The starting design is a nanobody that sits against a strand and a neighbouring helix of its target, a DUF4376 domain-containing protein from Acinetobacter junii.

Target sequence: MGYILIYQKDTGKILQCVEIPEEYYKDAAKDHEFIEVGGDTFKDATTYLGCVLKGVWRRLPDRPSIAHEYDYEIHEWVDKQTLDEIKQRVWIEIKQQREAAETGGFLFDGNLYDSDETSQRRILGADKFKVDQIEWTLKNNQVVKLTFDQLTKLQAALVEHISLCHQRARVARQKIDESSTIEELNQVKF

Starting nanobody: QVQLQESGGGLVQAGGSLRLSCAASGNTDGILATGWYRQAPGKEREFVAGIAYVDYTKYADSVKGRFTISRDNAKNTVYLQMNSLKPEDTAVYYCAVGFLVLSFSEDNFDYWGQGTQVTVSS

Predicted starting complex, target first:
Amino acid sequence: MGYILIYQKDTGKILQCVEIPEEYYKDAAKDHEFIEVGGDTFKDATTYLGCVLKGVWRRLPDRPSIAHEYDYEIHEWVDKQTLDEIKQRVWIEIKQQREAAETGGFLFDGNLYDSDETSQRRILGADKFKVDQIEWTLKNNQVVKLTFDQLTKLQAALVEHISLCHQRARVARQKIDESSTIEELNQVKF
Amino acid sequence: QVQLQESGGGLVQAGGSLRLSCAASGNTDGILATGWYRQAPGKEREFVAGIAYVDYTKYADSVKGRFTISRDNAKNTVYLQMNSLKPEDTAVYYCAVGFLVLSFSEDNFDYWGQGTQVTVSS
Repeated sequence: MGYILIYQKDTGKILQCVEIPEEYYKDAAKDHEFIEVGGDTFKDATTYLGCVLKGVWRRLPDRPSIAHEYDYEIHEWVDKQTLDEIKQRVWIEIKQQREAAETGGFLFDGNLYDSDETSQRRILGADKFKVDQIEWTLKNNQVVKLTFDQLTKLQAALVEHISLCHQRARVARQKIDESSTIEELNQVKF
Repeated sequence: QVQLQESGGGLVQAGGSLRLSCAASGNTDGILATGWYRQAPGKEREFVAGIAYVDYTKYADSVKGRFTISRDNAKNTVYLQMNSLKPEDTAVYYCAVGFLVLSFSEDNFDYWGQGTQVTVSS
């Protein structure tokens, strides 16, 4: 009869605590790592949360509060409710900033054009005007005359503007997903 | 949660046999150990037999060679075949299961059945 702790190799997270004859150790552990321990360590491992690091079982630091979960990838207690809530809030703010930038106008040929949803539909459908020249109202309410060639370039500028806004949001989302601390999340910007 | 239902108890003459069943239902995935304990009137509950999720079995010295524990995974049921019964085997028999710890120590079982009476007459 012996005592083994079966654990995840990459994190040291305990999977099972097993009292069994030595000839069964490999069958019990299957593809996982294990260490043999003494009876006192086995009792502690069945009583307290712990992990195996560098071949040694160690008890986790005391849980700071009932809201904390231990993250075995970084070996820290994390307030999961608070961290997840902050991630959700930051993403909502990033989405709002993306929408404001997308619909807040864009520059083309030295002029500021509207990019609200109505303006986007008009610009993207501009080839349906079937005229050589059209009057277009700028964001500041001034009027310019655009040729069909200039309308085509305006469409391309709008597509580029939208694409850049979405790319910025995707980068910010990736930073949110990769963050594991409140400080990292506070640094994420659109 | 897991529910355990023991069955197969009853009255038998000394030298007779009984087969106890422990049927597990509910969230049974991850059971590492099933054990049988017994308690006679006025005595502490004692280990009888256990079976691990691998092919390992363990018996109390007082029942070794007379009792056999086995498992039918398709039915989620563990059996205790009790042969050559003695008056000293008279007790309530309990089954128990453990999930995170494979040890047949009483403190390491998570769920217990309500028990089945076995009475062995002279």

Residues are numbered sequentially along each chain, not by an antibody scheme. In the binder's CDR3 loop, Leu100 and Leu102 pair backbone to backbone with the target strand at Cys17 and Glu19. In CDR2, Tyr53, Val54 and Tyr56 meet the helix around target Tyr24, Asp27 and Ala28, while Leu32 of CDR1 rests on target Gln16. All structures and binding outcomes here are computed predictions, not assay measurements.

Each design edits the binder and is compared with the reference, the best design so far, which is initially the starting nanobody.

## Design 1

Problem: Tyr53 rests on target Ala28 and hydrogen-bonds to its backbone, while Tyr56 contacts target Met1, Ile20, Pro21 and Tyr24. What follows from changing tyrosine 53 to asparagine and tyrosine 56 to lysine?

Solution: Predicted binding is greatly reduced, and no reliable pose emerges. Losing aromatic packing is a likely cause, though the two edits cannot be separated.

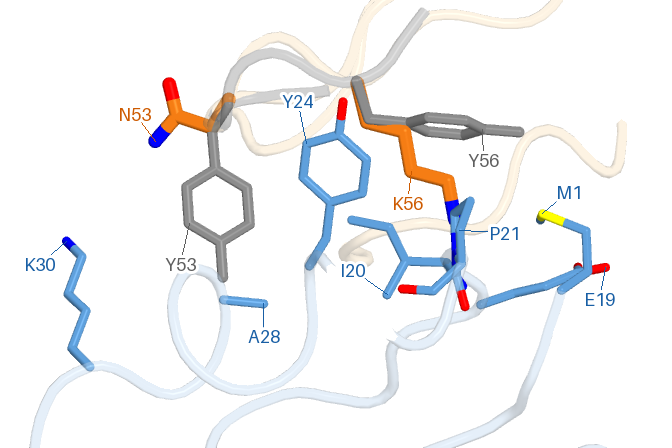
Tyrosine 53 to asparagine and tyrosine 56 to lysine, overlaid on the reference pose near target Tyr24 and Ala28, with old side chains gray, new ones orange and target residues blue. These views use one predicted model apiece and draw its polar contacts as dashes; some don't hold up in repeat predictions, and the text doesn't count them.

## Design 2

Problem: Ser103 hydrogen-bonds to target Glu19. What does changing serine 103 to asparagine do?

Solution: Predicted binding is essentially unchanged, so the reference stays. Asn103 lies against Glu19 without the hydrogen bond, and binder Val101 loses contact with target Phe42. That particular bond appears dispensable.

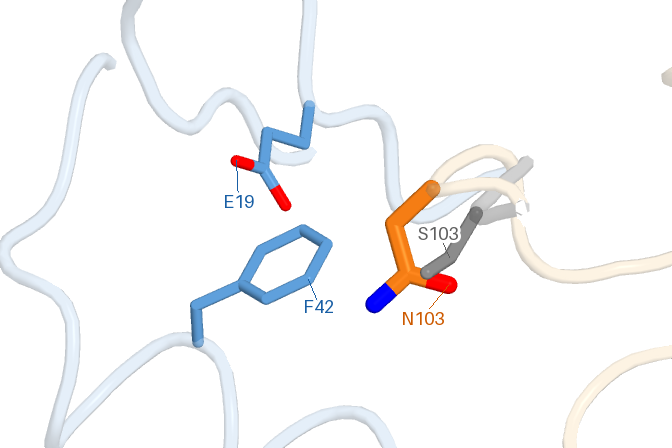
Serine 103 to asparagine, with target Glu19 and Phe42.

## Design 3

Problem: Tyr56 spans target Met1, Ile20, Pro21 and Tyr24. How does tyrosine 56 to isoleucine fare?

Solution: This is a much poorer predicted binder, with no dependable placement. Hydrophobicity alone seems insufficient, perhaps because a short, branched side chain cannot cover the patch as a broad ring does.

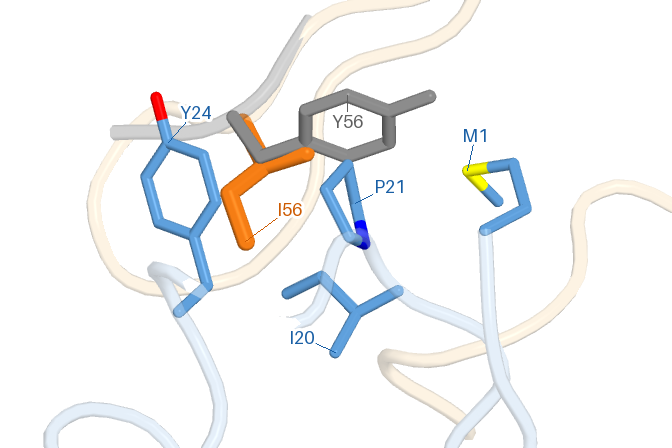
Tyrosine 56 to isoleucine, overlaid near target Met1, Ile20, Pro21 and Tyr24.

## Design 4

Problem: Val101 nestles against target Cys17, Phe42 and Thr46, while Leu102 pairs with the strand and touches target Val18. What happens with valine 101 to tyrosine and leucine 102 to arginine?

Solution: The pair is predicted to impair binding severely, leaving the pose uncertain. Tyrosine may crowd the valine's space, or arginine may bring charge onto a nonpolar surface. Either could disturb the backbone pairing.

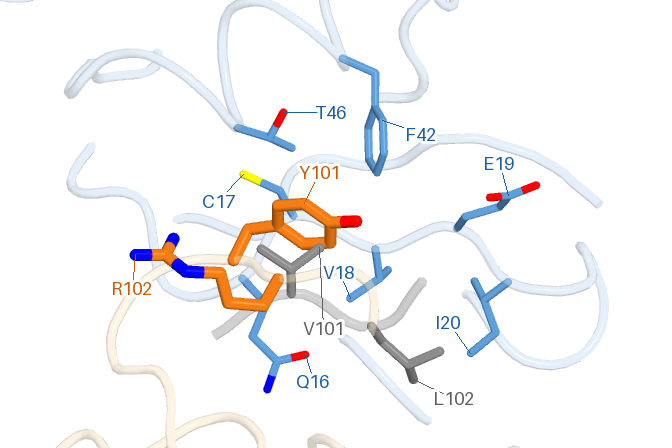
Valine 101 to tyrosine and leucine 102 to arginine, with target Cys17, Val18, Phe42 and Thr46.

## Design 5

Problem: Leu100 shares a backbone hydrogen bond with target Cys17, and Ser105 only grazes target Glu19. What comes of leucine 100 to methionine and serine 105 to alanine?

Solution: Predicted binding is sharply reduced, and the binder cannot be placed reliably. The contacts do not explain why such mild edits cost so much.

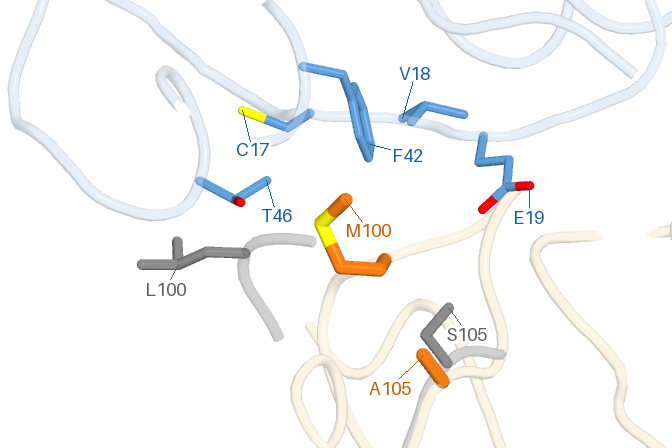
Leucine 100 to methionine and serine 105 to alanine, overlaid near target Cys17 and Glu19.

## Design 6

Problem: Val54 sits against target Tyr24 and Asp27, while Asn108 brushes target Thr46. What is the effect of valine 54 to histidine and asparagine 108 to glutamine?

Solution: The result is a far poorer predicted binder without a settled pose. A larger, polar ring may fit badly against the helix, although the glutamine could also contribute.

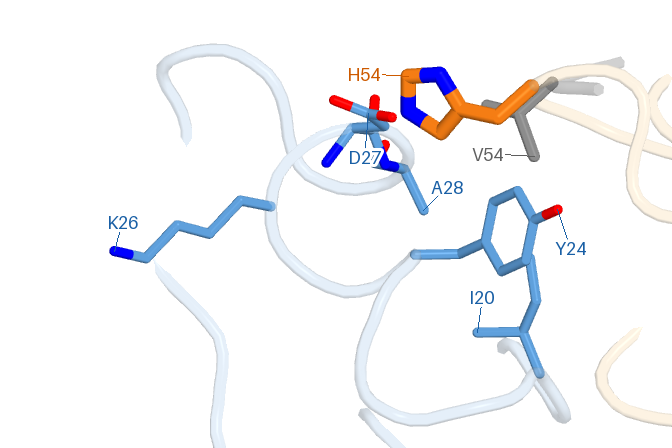
Valine 54 to histidine, overlaid near target Tyr24, Asp27 and Ala28.

## Design 7

Problem: Tyr53 touches and hydrogen-bonds to target Ala28, whereas Asp55 has only slight contact with target Tyr24. How do tyrosine 53 to isoleucine and aspartate 55 to phenylalanine fare?

Solution: They are predicted to impair binding greatly, and no trustworthy contacts can be read. Aspartate often stabilizes tight turns, so its replacement might reshape CDR2, but neither edit is isolated.

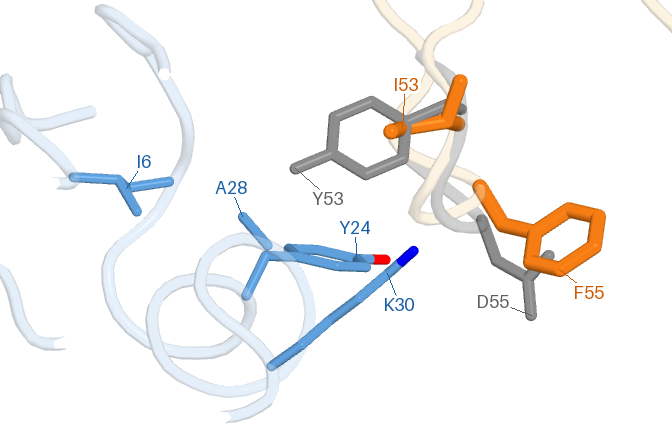
Tyrosine 53 to isoleucine and aspartate 55 to phenylalanine, overlaid near target Tyr24 and Ala28.

## Design 8

Problem: Val54 contacts target Tyr24 and Asp27, and Asp55 skims the same tyrosine. What about valine 54 to phenylalanine with aspartate 55 to phenylalanine?

Solution: Predicted binding is much reduced, with no clear docking position. Two adjacent rings may be too bulky for this face of the helix.

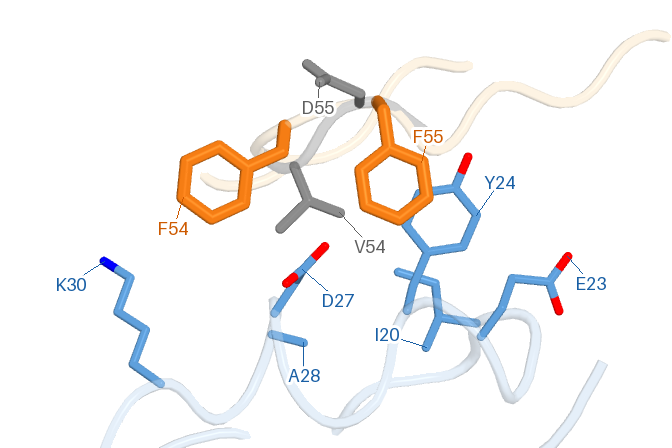
Valine 54 to phenylalanine and aspartate 55 to phenylalanine, overlaid near target Tyr24 and Asp27.

## Design 9

Problem: Tyr53 meets target Ala28, and Tyr56 covers the patch around target Ile20. What results from tyrosine 53 to glutamate and tyrosine 56 to lysine?

Solution: This design is a much poorer predicted binder, and its pose is unresolved. As in design 1, a charged lysine plausibly suits the largely nonpolar patch badly, though it is again not the only edit.

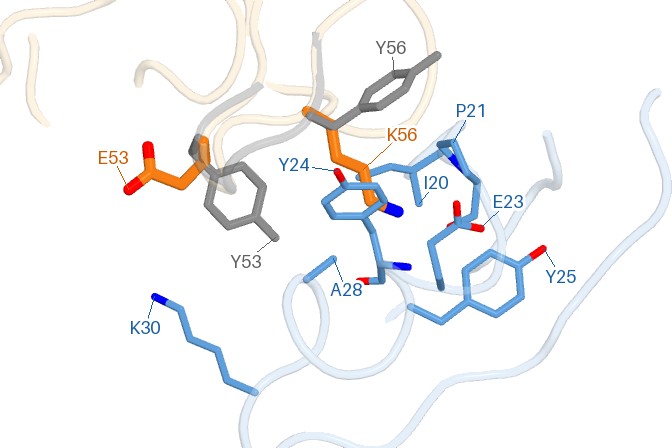
Tyrosine 53 to glutamate and tyrosine 56 to lysine, overlaid near target Ile20, Tyr24 and Ala28.

## Design 10

Problem: Tyr53 hydrogen-bonds to the backbone of target Ala28, and Asn108 scarcely reaches target Thr46. What do tyrosine 53 to phenylalanine and asparagine 108 to isoleucine do?

Solution: Predicted binding is heavily reduced, leaving no convincing pose. Phenylalanine keeps the ring but lacks the hydroxyl, which might matter. Equally, isoleucine might alter the shape of CDR3.

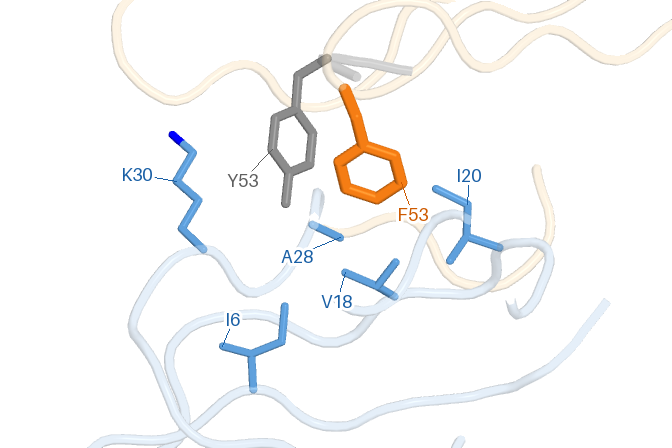
Tyrosine 53 to phenylalanine, overlaid near target Ala28 and Lys30.

## Design 11

Problem: Val54 and Tyr56 both lean on target Tyr24, among other contacts. What follows from valine 54 to alanine and tyrosine 56 to arginine?

Solution: Together they are predicted to impair binding strongly, and placement becomes unreliable. Trimming one side chain and charging the other probably removes much of CDR2's nonpolar packing.

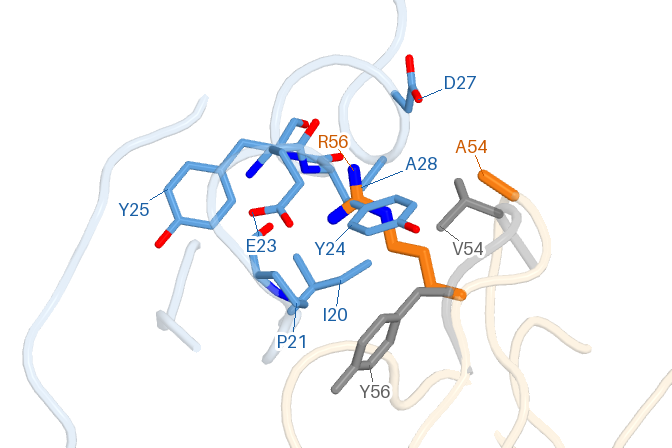
Valine 54 to alanine and tyrosine 56 to arginine, overlaid near target Ile20, Tyr24 and Asp27.

## Design 12

Problem: Leu100 holds target Cys17 through a backbone hydrogen bond. How does leucine 100 to arginine fare?

Solution: Predicted binding is greatly improved, and this design becomes the reference. Arg100 keeps the Cys17 bond and adds a hydrogen bond to the backbone of target Thr46, while binder Tyr56 loses touch with target Met1. The long, hydrogen-donating side chain probably provides a second anchor that leucine and methionine cannot.

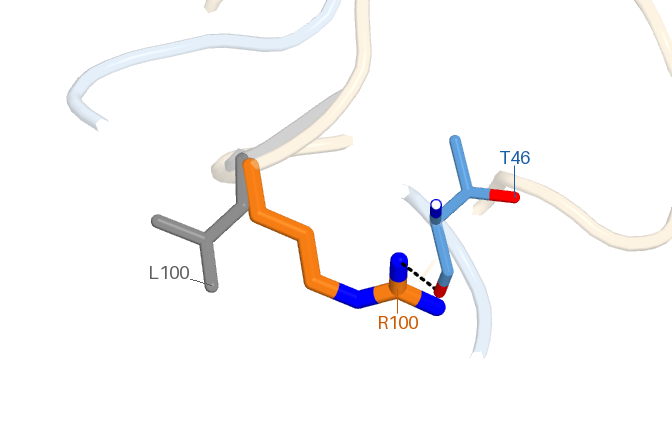
Leucine 100 to arginine, with target Thr46.

## Design 13

Problem: In the reference, which now carries Arg100, Val54 rests on target Asp27. What does valine 54 to leucine do?

Solution: The edit is predicted to impair binding severely, and no firm pose remains. Since both side chains are nonpolar, valine's compact size or its branching near the backbone seems to matter.

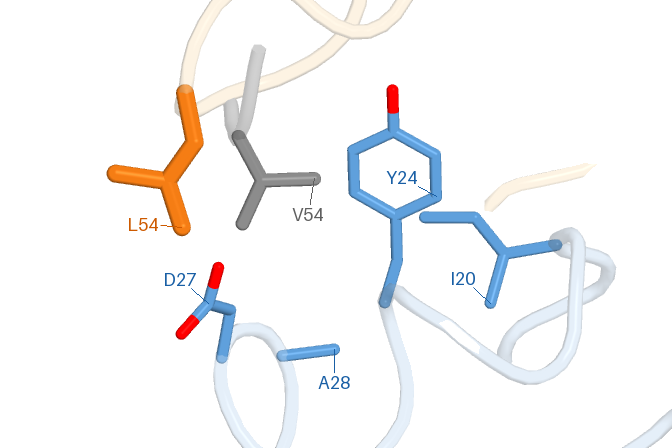
Valine 54 to leucine, overlaid near target Tyr24, Asp27 and Ala28.

## Design 14

Problem: Ser103 still hydrogen-bonds to target Glu19. What is the effect of serine 103 to tryptophan?

Solution: It gives a far poorer predicted binder with uncertain placement. Design 2 loses the hydrogen bond at no evident cost, so tryptophan's bulk is the likelier cause.

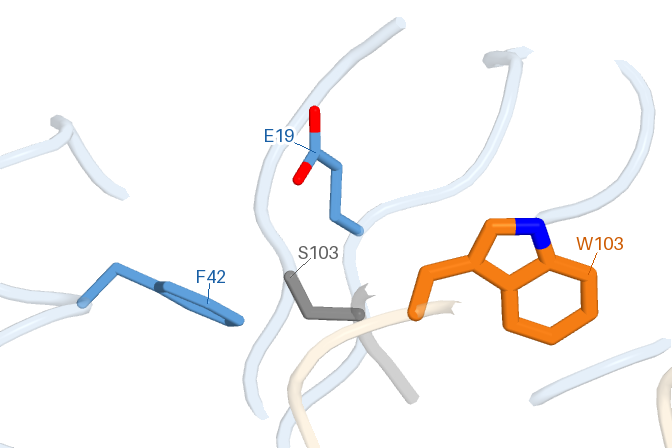
Serine 103 to tryptophan, with target Glu19 and Phe42.

## Design 15

Problem: Val101 sits among target Cys17, Phe42 and Thr46. What comes of valine 101 to serine?

Solution: Predicted binding is greatly reduced, with no dependable pose. Small, polar serine probably cannot supply the nonpolar contact that supports the neighbouring backbone pairing.

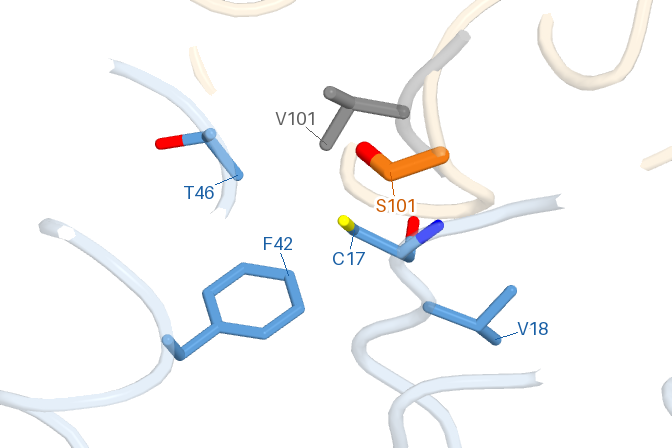
Valine 101 to serine, overlaid near target Cys17, Phe42 and Thr46.

## Design 16

Problem: Ser103 hydrogen-bonds to target Glu19, and Asn108 lightly brushes target Thr46. How do serine 103 to asparagine and asparagine 108 to serine fare?

Solution: This is a better predicted binder, and both edits join Arg100 in the reference. Asn103 lies against Glu19, while Ser108 makes no lasting target contact. Binder Leu32 gains target Val18, and binder Tyr56 regains target Met1. Meanwhile, binder Asp55 loses a backbone hydrogen bond to target Tyr24, and binder Val101 parts from target Phe42.

These scattered changes suggest that the binder settles a little differently. Asn103 alone is neutral in design 2, so the gain may come from Ser108 or from the combination, including Arg100.

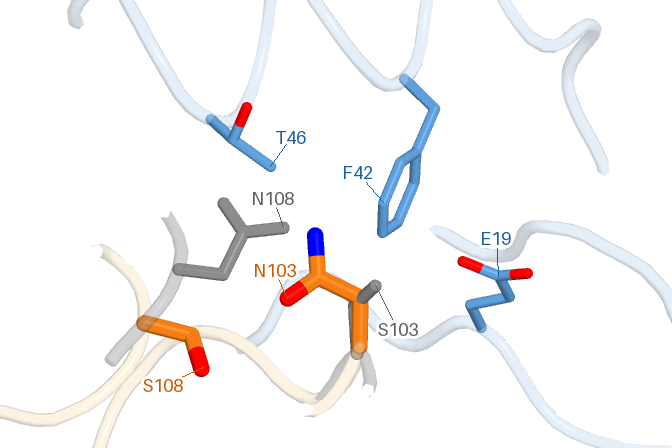
Serine 103 to asparagine and asparagine 108 to serine, with target Glu19, Phe42 and Thr46.

## Design 17

Problem: Tyr53 now lies against target Lys30, and Gly98 has no consistent target contact. What happens with tyrosine 53 to serine and glycine 98 to alanine?

Solution: The pair is predicted to improve binding, and both edits enter the reference. Neither new residue steadily touches the target, but binder Val54 gains contact with target Ala28. Serine may let CDR2 approach the helix, or alanine may stiffen the base of CDR3; neither can be credited alone. Tyr53 appears dispensable here, which cautions against blaming its replacement for the earlier losses.

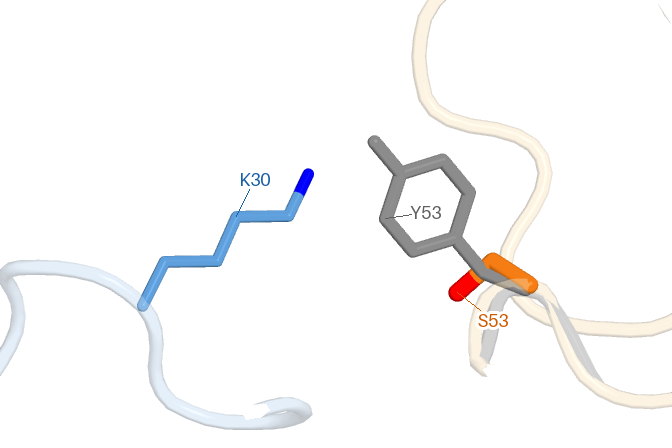
Tyrosine 53 to serine, with target Lys30.

## Design 18

Problem: Tyr56 covers target Met1, Ile20, Pro21 and Tyr24 in this reference. What does tyrosine 56 to valine do?

Solution: Predicted binding is sharply reduced and the pose is uncertain, so tyrosine stays. Like isoleucine, valine probably lacks the reach and flat surface to span the patch.

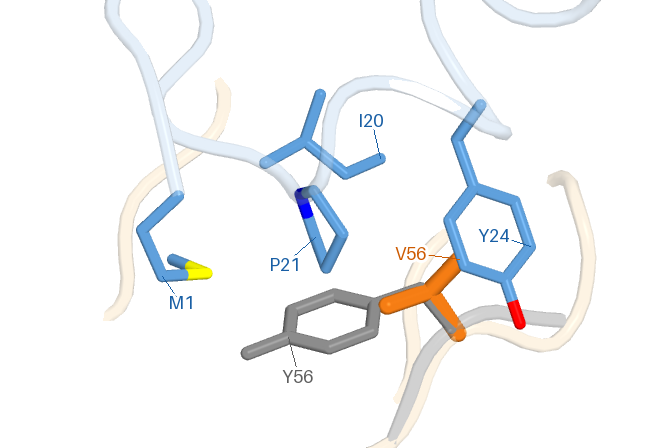
Tyrosine 56 to valine, overlaid near target Met1, Ile20, Pro21 and Tyr24.

## What the target wants

Design 17 is the best overall and a far better predicted binder than the start, with a confidently modelled interface. It carries Ser53, Ala98, Arg100, Asn103 and Ser108.

Final nanobody: QVQLQESGGGLVQAGGSLRLSCAASGNTDGILATGWYRQAPGKEREFVAGIASVDYTKYADSVKGRFTISRDNAKNTVYLQMNSLKPEDTAVYYCAVAFRVLNFSEDSFDYWGQGTQVTVSS

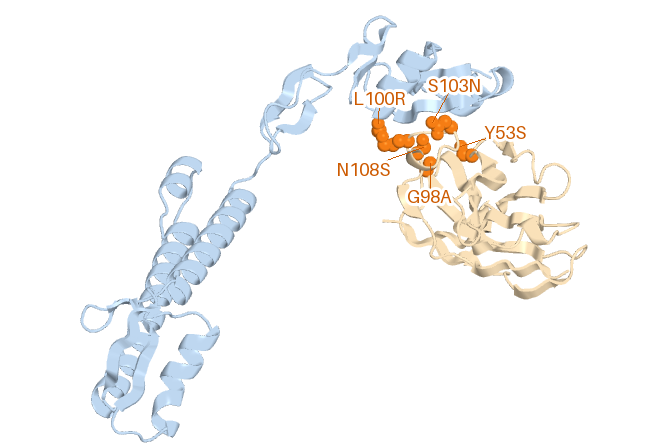
The whole final complex, with the target pale blue, the binder pale orange and side chains that differ from the start as orange spheres.

The predictions favor a CDR3 whose backbone pairs with target Cys17 and Glu19 through positions 100 and 102. Arginine is preferred at 100, although its extra bond to target Thr46 is not evident in the final model. Nonpolar side chains accompany the pairing, with Val101 on target Thr46, and Leu102 and CDR1's Leu32 on target Val18. Beside target Glu19, position 103 accepts a modest polar residue such as serine or asparagine.

In CDR2, the predictions favor compact valine at 54 against target Tyr24, Asp27 and Ala28, and tyrosine at 56 across target Met1, Ile20, Pro21 and Tyr24. Positions 53, 98 and 108 can hold small residues with no steady target contact, though the evidence comes only from paired edits.

The clearest things to avoid, each predicted to impair binding greatly on its own, are the longer leucine at 54, a short branched side chain at 56, polar serine at 101 and bulky tryptophan at 103.